# Mutating an antibody against a Peptidase M60 domain-containing protein

The target, from *Allacma fusca*: MTPESYKVAVSEYISTGLDFNYWKSEPFLALMTYVQLQRAYGRTAFKQVFAKYRALPEEERPRNDQQKIDMWMTMFSRTVGEDLSSFLISWGHPVTDEARNSISDLPGSGLSMSDLLNH

The starting Fv, its heavy (HC) and light (LC) chains each numbered sequentially: VH: QVQLVQSGSELKKPGASVKVSCKASGYTFTRVTLHWVRQAPGQGLEWMGWIYTLLNLRTYADDFKGRFVFSLDTSVSTAYLQISSLKAEDTAVYYCARIESGFVISEYWGQGTLVTVSS VL: DIVMTQSPLSLPVTPGEPASISCKSSQSLQLRYSSNNMLAWYLQKPGQSPQLLIYWASNLASGVPDRFSGSGSGTDFTLKISRVEAEDVGVYYCKQFRGPPAFGQGTKLEIK

Predicted starting complex, target first:
Amino acid sequence: MTPESYKVAVSEYISTGLDFNYWKSEPFLALMTYVQLQRAYGRTAFKQVFAKYRALPEEERPRNDQQKIDMWMTMFSRTVGEDLSSFLISWGHPVTDEARNSISDLPGSGLSMSDLLNH
Amino acid sequence: QVQLVQSGSELKKPGASVKVSCKASGYTFTRVTLHWVRQAPGQGLEWMGWIYTLLNLRTYADDFKGRFVFSLDTSVSTAYLQISSLKAEDTAVYYCARIESGFVISEYWGQGTLVTVSS
Amino acid sequence: DIVMTQSPLSLPVTPGEPASISCKSSQSLQLRYSSNNMLAWYLQKPGQSPQLLIYWASNLASGVPDRFSGSGSGTDFTLKISRVEAEDVGVYYCKQFRGPPAFGQGTKLEIK
Repeated sequence: MTPESYKVAVSEYISTGLDFNYWKSEPFLALMTYVQLQRAYGRTAFKQVFAKYRALPEEERPRNDQQKIDMWMTMFSRTVGEDLSSFLISWGHPVTDEARNSISDLPGSGLSMSDLLNH
Repeated sequence: QVQLVQSGSELKKPGASVKVSCKASGYTFTRVTLHWVRQAPGQGLEWMGWIYTLLNLRTYADDFKGRFVFSLDTSVSTAYLQISSLKAEDTAVYYCARIESGFVISEYWGQGTLVTVSS
Repeated sequence: DIVMTQSPLSLPVTPGEPASISCKSSQSLQLRYSSNNMLAWYLQKPGQSPQLLIYWASNLASGVPDRFSGSGSGTDFTLKISRVEAEDVGVYYCKQFRGPPAFGQGTKLEIK
């Protein structure tokens, strides 16, 4: 993937108003988001998060899209020990203030969507 | 609630510059795009471009590359449109619009700023 | 570039009667892996800023009366007002936002 391709894809996404349905419908945007996480924290972090999801009691499983988005953020952040809320917000993810506050004890991540644009 | 208040009308001569301000009350760190829209007298709406306020990223529609500059001062939650080398055809109402996209879309529009360019 | 074409450009309506406005795009506004269409409708009342009426082709924006409805997909979209009221006077615009945003020409709704 070329740097120009990243910039075009991100520009089109931003033009939608950072519409999360657009992000979900564009596998390339999801790939870029997850590659940043993998480069920062490794494949082990993903395995640990998936294992935590598998171990969830039924009553704690997310039941709607808002809960899924919030839980992904909080669970990944707790797994890696860094607050990823700013990173996910920079990608246009509609996390709640409540979920952000629940991980505010963690140090902030230095990760940002703009890191893709500075190459 | 988010509210956008724009600067007052301007009367300018050809060749001068103008700087329109758009002040937001509310949060500037949220996932928003701020759009600029032009409406010449008696005409329809024309999209000029956007600024992604969180990352200070900017894009301009083709007809607005050059003399039109978007900027942001996050310390006072204010965006600016600067137009240099003003021409008579720049006479229009200029709107700023904030788009917040999540599971719903909310939009907030400024009241518009009339810029009149005449000799 | 995605071109938006509205019809009619002028729409005189008797109060209490329905109104319908068509918007066509030069390219599909439907998302690849979703039923969402990146199409919005706006009303600009005389002397006012535009206000959002409908987003994603059929979703009512907050505070918009339910006599307004949107339909369509792909390249053909319709805004309907079930019973026109005096406060509905103004210019209606469709806007695509699948790519760099573009507005239709506008439809001026008037009470006759």

All structures and binding effects here are computed predictions, not measurements.

## Variant 1

With HC leucine 54 to valine, isoleucine 99 to serine and serine 101 to histidine, is predicted binding tighter or looser than in the starting design?

Far looser. The original residues meet target Ser90, Gly17 (faintly) and Asp19, respectively. The variant has no reliable pose, so the cause is unclear and the start remains the working design.

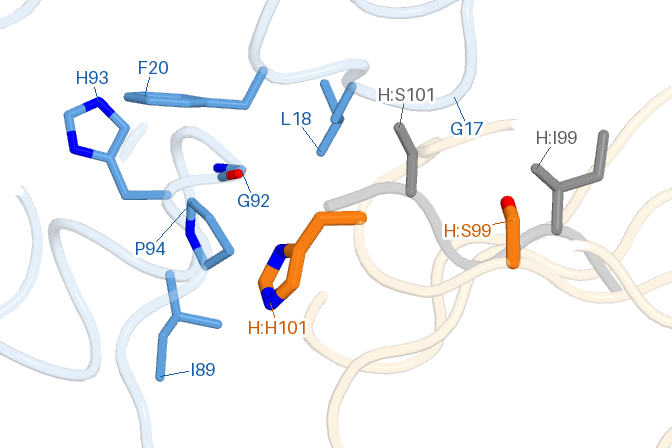
HC serine 101 to histidine and isoleucine 99 to serine near target Gly17 and Leu18, with old side chains gray, new ones orange and target residues blue. The close-ups each come from a single predicted structure, whose polar contacts are dashed; the discussion ignores those that don't recur across predictions.

## Variant 2

True or false: HC tyrosine 52 to histidine with phenylalanine 103 to leucine strengthens predicted binding.

False; it is essentially unchanged. HC His52 loses the tyrosine's hydrogen bond to the target's Ser90 backbone and most of its packing. HC Leu103 still lies against target Asp65, Gln66 and Ile69, trading Pro94 for Phe20, so a ring seems dispensable there.

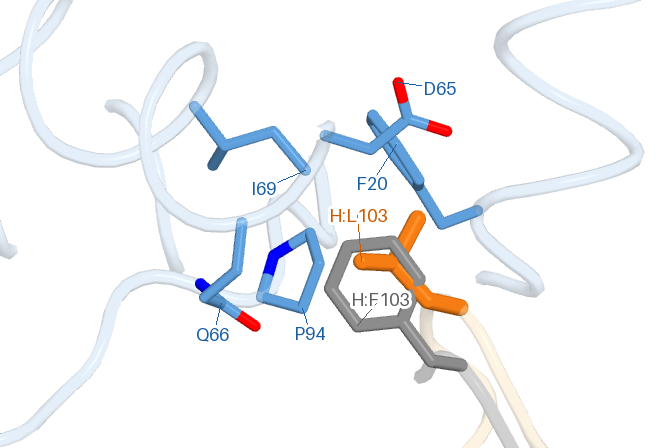
HC phenylalanine 103 to leucine among target Phe20, Asp65, Gln66, Ile69 and Pro94.

## Variant 3

How does LC glycine 99 to leucine look for predicted binding?

Promising: it improves, and this becomes the working design. The CDR-L3 glycine only grazes target Ser15, whereas leucine packs against Ser11 and Glu12 and hydrogen-bonds to Glu12 through its backbone. The pose shifts, and HC Thr33 and His35 gain bonds to the target backbone. Filling unused space probably reseats the antibody.

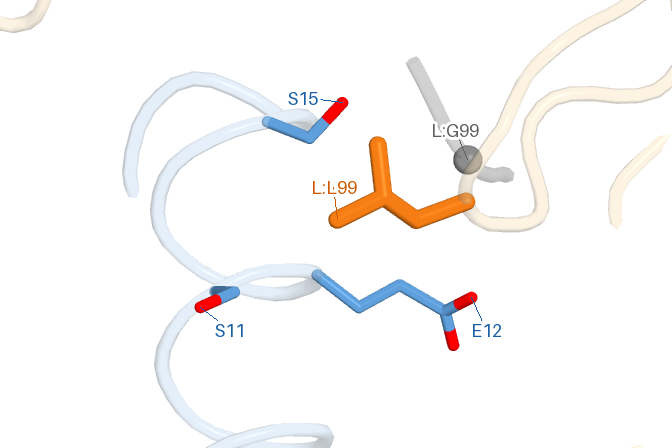
LC glycine 99 to leucine beside target Ser11, Glu12 and Ser15.

## Variant 4

Does modelled binding survive HC threonine 33 to tyrosine, LC arginine 98 to histidine and LC leucine 99 to asparagine intact?

No, it weakens sharply, with no dependable pose. The replaced residues hold target Ile14, Ser11 and Glu12, including a salt bridge from LC Arg98 to Glu12 that mostly neutral histidine is unlikely to keep. No single mutation can be blamed.

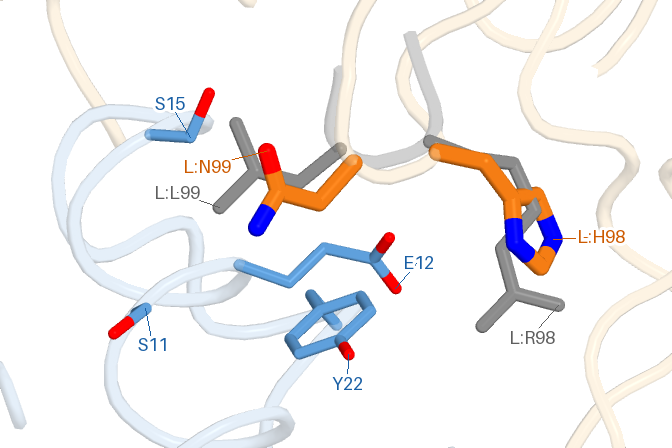
LC leucine 99 to asparagine and arginine 98 to histidine, overlaid on the earlier pose near target Ser11 and Glu12.

## Variant 5

Would adopting LC methionine 38 to valine and tryptophan 56 to isoleucine improve predicted binding?

No, it is a large setback. LC Trp56 in CDR-L2 hydrogen-bonds to target Asp19 and covers Asn21 and Tyr22; isoleucine, lacking both ring and donor, only brushes Asp19 and Tyr22. LC Val38 keeps target Tyr22 but loses Glu12. Either loss may contribute.

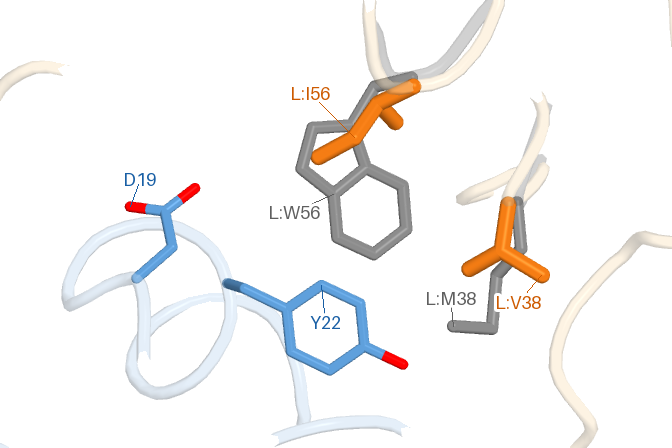
LC tryptophan 56 to isoleucine and methionine 38 to valine by target Asp19 and Tyr22, with the old binder overlaid on the new pose.

## Variant 6

Is predicted binding preserved, improved or reduced following HC arginine 31 to tyrosine and serine 101 to threonine?

Greatly reduced. HC Tyr31 still touches target Ile89 but exchanges a bond to its backbone for one to target Arg100. HC Thr101 moves from target Gly17 and Asp19 to Leu18, losing the Gly17 hydrogen bond. Its extra methyl may crowd this loop.

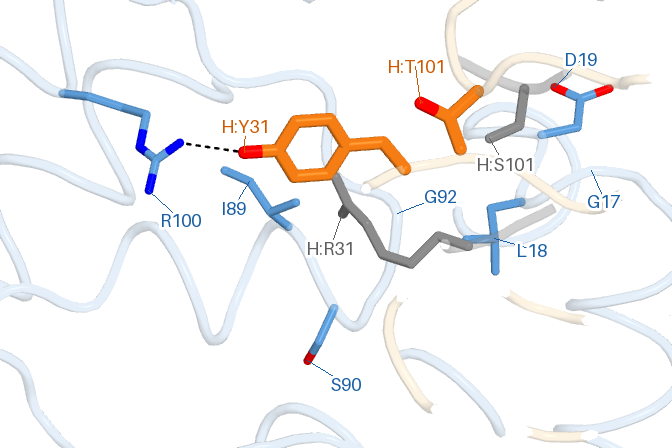
HC serine 101 to threonine and arginine 31 to tyrosine near target Gly17, Leu18, Ile89 and Arg100.

## Variant 7

Do HC valine 104 to threonine and LC asparagine 36 to methionine give a tighter or a looser predicted binder?

Tighter, and both join the working design. LC Met36 in CDR-L1 replaces a hydrogen bond to target Ser25 with packing against Asn21, which may suit its flexible, nonpolar side chain. HC 104 makes no lasting contact either way, though an indirect effect is possible.

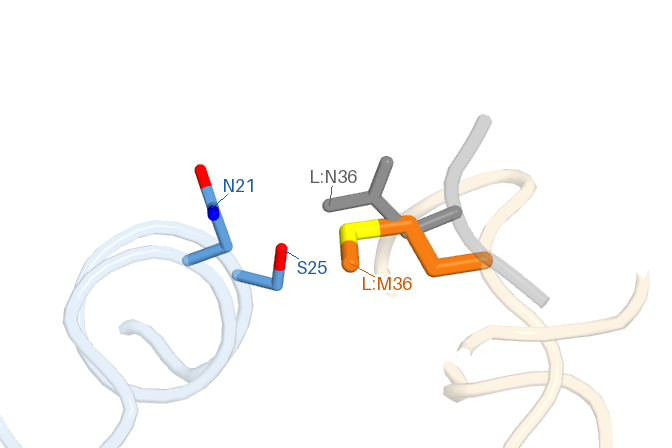
LC asparagine 36 to methionine beside target Asn21 and Ser25.

## Variant 8

True or false: HC tryptophan 50 to tyrosine with tyrosine 52 to leucine strengthens modelled binding.

False; it stays about level. HC Tyr50 still covers target Ile14 and Ser15, hydrogen-bonding to the Ser11 backbone instead of Ser15. HC Leu52 retains target Ile14 and Leu18. These CDR-H2 replacements apparently do much the same work.

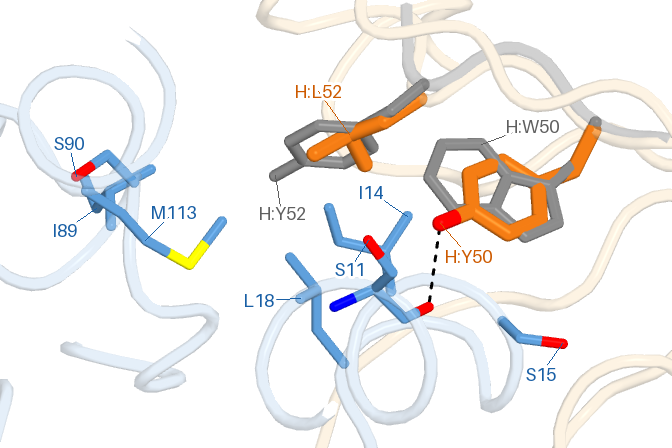
HC tryptophan 50 to tyrosine and tyrosine 52 to leucine near target Ser11, Ile14, Ser15 and Leu18.

## Variant 9

How does HC leucine 57 to valine look in the binding prediction?

Unremarkable, with little change. The shorter valine scarcely reaches target Leu117, which leucine packs against, so this contact seems to contribute little.

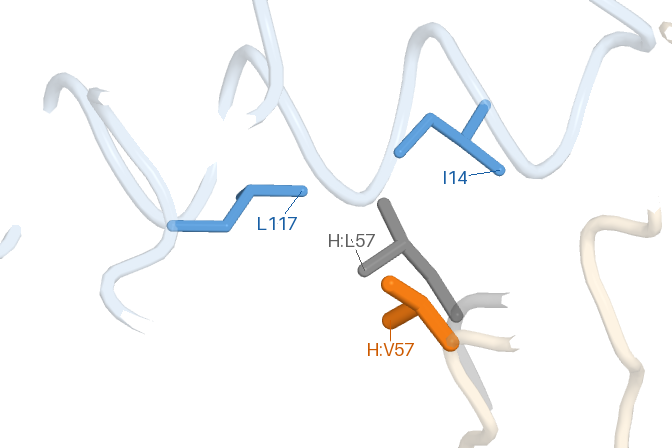
HC leucine 57 to valine near target Ile14 and Leu117.

## Variant 10

Does predicted binding withstand HC leucine 57 to proline, HC serine 101 to isoleucine and LC serine 34 to threonine?

No, it weakens severely, and no convincing pose emerges. Isoleucine lacks the hydroxyl of HC Ser101, which bonds to the backbone of target Thr16 and Gly17. Proline could distort CDR-H2 near target Leu117, while LC Ser34 only grazes target Ser25. Their effects cannot be separated.

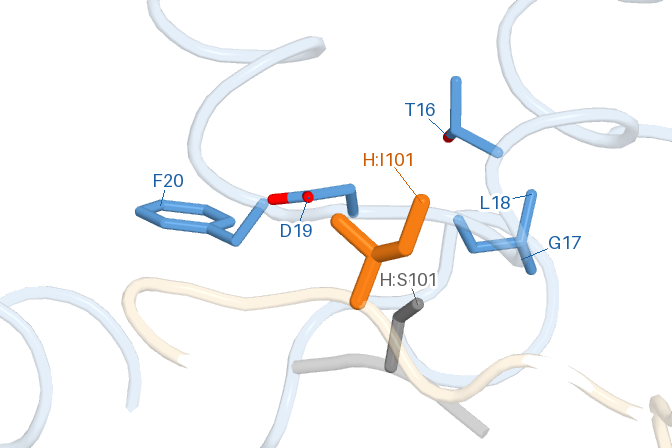
HC serine 101 to isoleucine, overlaid on the earlier pose beside target Thr16 through Phe20.

## Variant 11

Would HC phenylalanine 103 to tyrosine with LC phenylalanine 97 to asparagine be a predicted improvement?

No, a major setback. HC Tyr103 keeps target Asp65 and its backbone bond to Asn21 but loses Phe20, Gln66, Ile69 and Pro94. LC Asn97 leaves target Thr16. Since leucine is tolerated at HC 103, the hydroxyl may be a poor fit for this partly nonpolar patch.

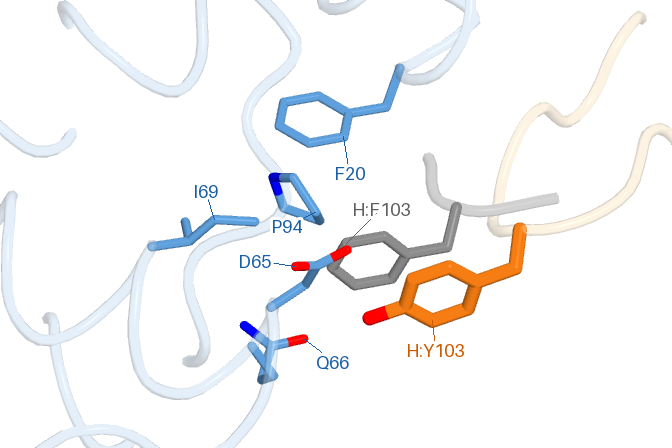
HC phenylalanine 103 to tyrosine near target Phe20, Asp65, Gln66, Ile69 and Pro94.

## Variant 12

Is computed binding preserved, improved or reduced following HC serine 101 to aspartate?

Reduced. Aspartate loses the serine's bonds to the backbone of target Thr16 and Gly17 and rests against Leu18 instead. It is larger, cannot normally donate a side-chain hydrogen bond, and may be repelled by target Asp19.

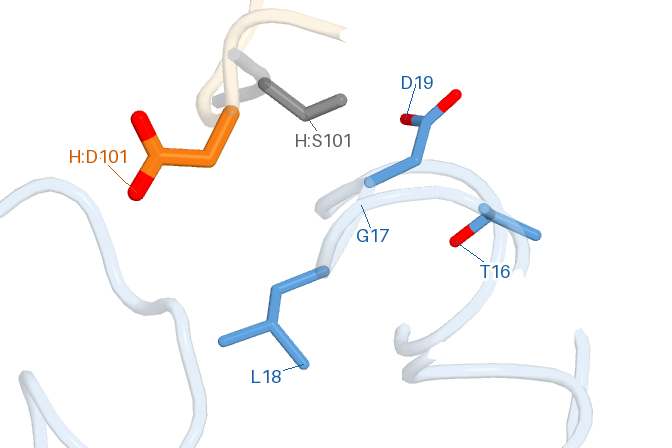
HC serine 101 to aspartate beside target Thr16, Gly17, Leu18 and Asp19.

## Variant 13

With HC serine 101 to alanine and LC leucine 31 to serine, is predicted binding tighter or looser?

Neither; it roughly matches the working design. HC Ala101 nestles against target Gly17, Leu18 and Asp19, bonding backbone to backbone with Gly17. LC Ser31 keeps target Tyr22 and adds a hydrogen bond to Glu26. Unless that masks a loss, small size matters more than a hydroxyl at HC 101.

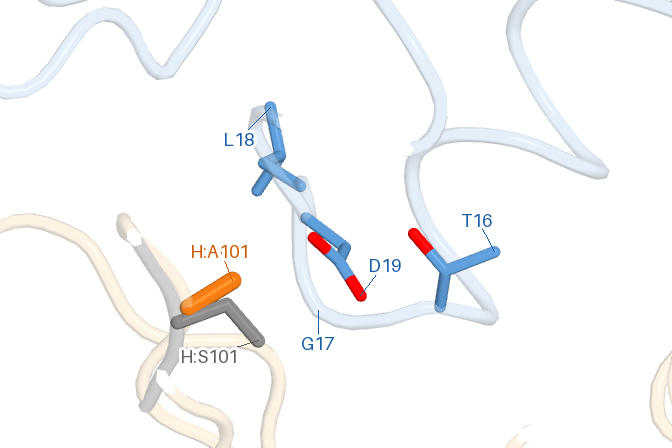
HC serine 101 to alanine beside target Thr16, Gly17, Leu18 and Asp19.

## Variant 14

True or false: HC tyrosine 52 to arginine with LC leucine 31 to tyrosine strengthens predicted binding.

False; it gets much weaker. HC Arg52 abandons target Ile14 and Leu18, a nonpolar surface that probably suits a charge poorly. LC Tyr31 only skims target Tyr22, where leucine packs. The pose shifts, and HC Thr33 and His35 lose their bonds to the target backbone.

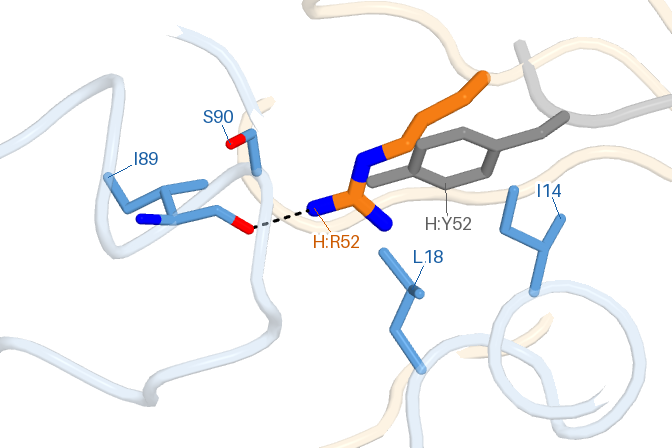
HC tyrosine 52 to arginine near target Ile14, Leu18, Ile89 and Ser90.

## Variant 15

How do HC tyrosine 52 to arginine, LC leucine 31 to phenylalanine and LC leucine 99 to phenylalanine look for modelled binding?

Very poor; it deteriorates, leaving no trustworthy pose. Charge beside target Ile14 is again suspect, but the new rings could also crowd target Tyr22 or Ser11 and Glu12, where the leucines sit.

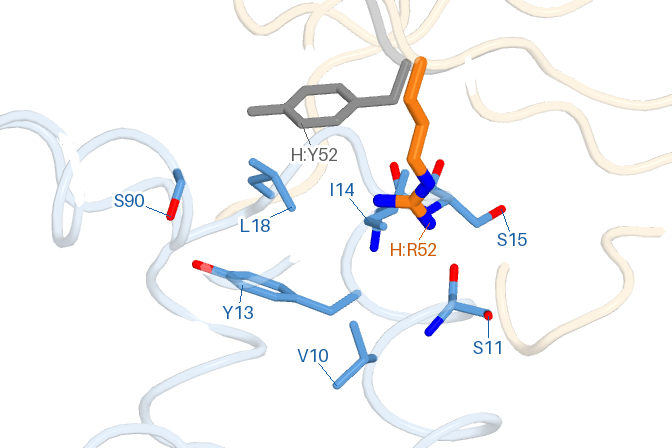
HC tyrosine 52 to arginine, overlaid on the earlier pose near target Ile14, Leu18 and Ser90.

## Variant 16

Does predicted binding survive HC valine 32 to serine, HC isoleucine 105 to arginine and LC methionine 38 to phenylalanine intact?

Yes, and it improves; all three enter the working design. LC Phe38 drops target Glu12 but keeps Tyr22, possibly favoring ring against ring. HC 32 stays out of steady contact, and HC 105 trades a faint touch on target Asp19 for one on Thr16. HC Tyr52 regains target Ser90 and Met113. The credit cannot be divided.

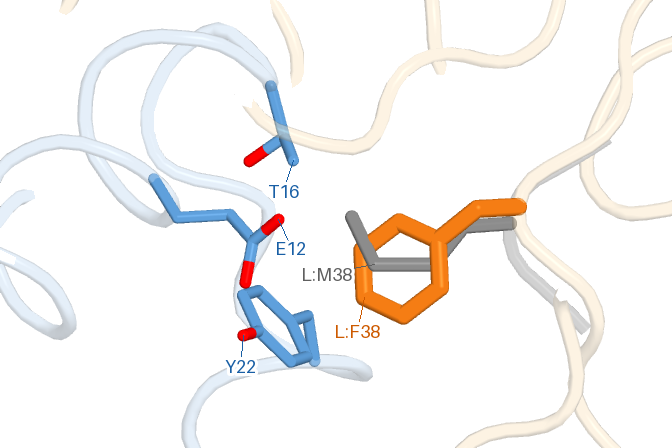
LC methionine 38 to phenylalanine near target Glu12, Thr16 and Tyr22.

## Variant 17

Would switching to HC threonine 33 to valine and LC phenylalanine 97 to glutamate improve predicted binding?

No, it is a lateral change. HC Val33 loses threonine's bond to the target's Ile14 backbone but extends its packing to Gly17 and Leu18. LC Glu97 lets go of target Thr16. Either these changes offset each other or both matter little.

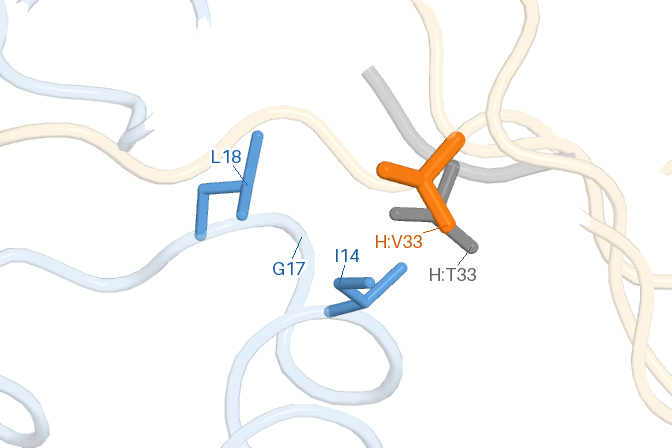
HC threonine 33 to valine beside target Ile14, Gly17 and Leu18.

## What the target wants

The best design combines the mutations of variants 3, 7 and 16 and is predicted to bind far better than the start: VH: QVQLVQSGSELKKPGASVKVSCKASGYTFTRSTLHWVRQAPGQGLEWMGWIYTLLNLRTYADDFKGRFVFSLDTSVSTAYLQISSLKAEDTAVYYCARIESGFTRSEYWGQGTLVTVSS VL: DIVMTQSPLSLPVTPGEPASISCKSSQSLQLRYSSMNFLAWYLQKPGQSPQLLIYWASNLASGVPDRFSGSGSGTDFTLKISRVEAEDVGVYYCKQFRLPPAFGQGTKLEIK

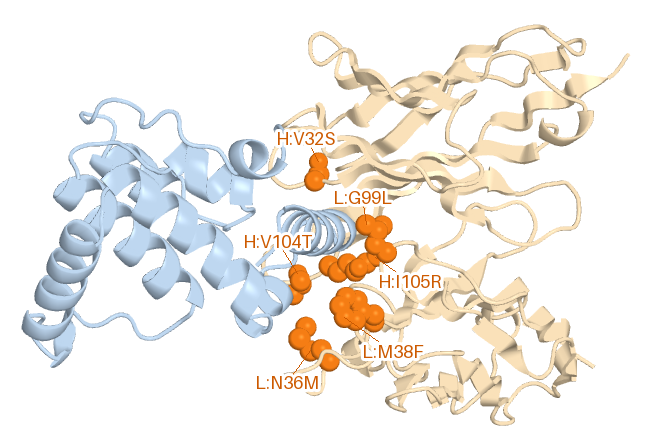
The final complex, with the target pale blue, the binder pale orange and side chains that differ from the start as orange spheres.

The predictions favor a grip centered on target Ser11 through Tyr22. Leucine at LC 99, the only mutation to help on its own, covers target Ser11 and Glu12, while LC Arg98 pairs with Glu12. LC Trp56 supplies a donor for target Asp19 and joins LC Phe38 against Tyr22, with LC Met36 on target Asn21.

Around target Ile14, the predictions favor threonine or valine at HC 33, an aromatic at HC 50 and an uncharged residue at HC 52. HC 101 does best small, as serine or alanine, and HC 103 nonpolar, as phenylalanine or leucine.

They disfavor aspartate at HC 101. On the less certain evidence of combined mutations, they also argue against other larger residues there, arginine at HC 52, tyrosine at HC 103, aromatics at LC 31 and replacing LC Trp56 with isoleucine.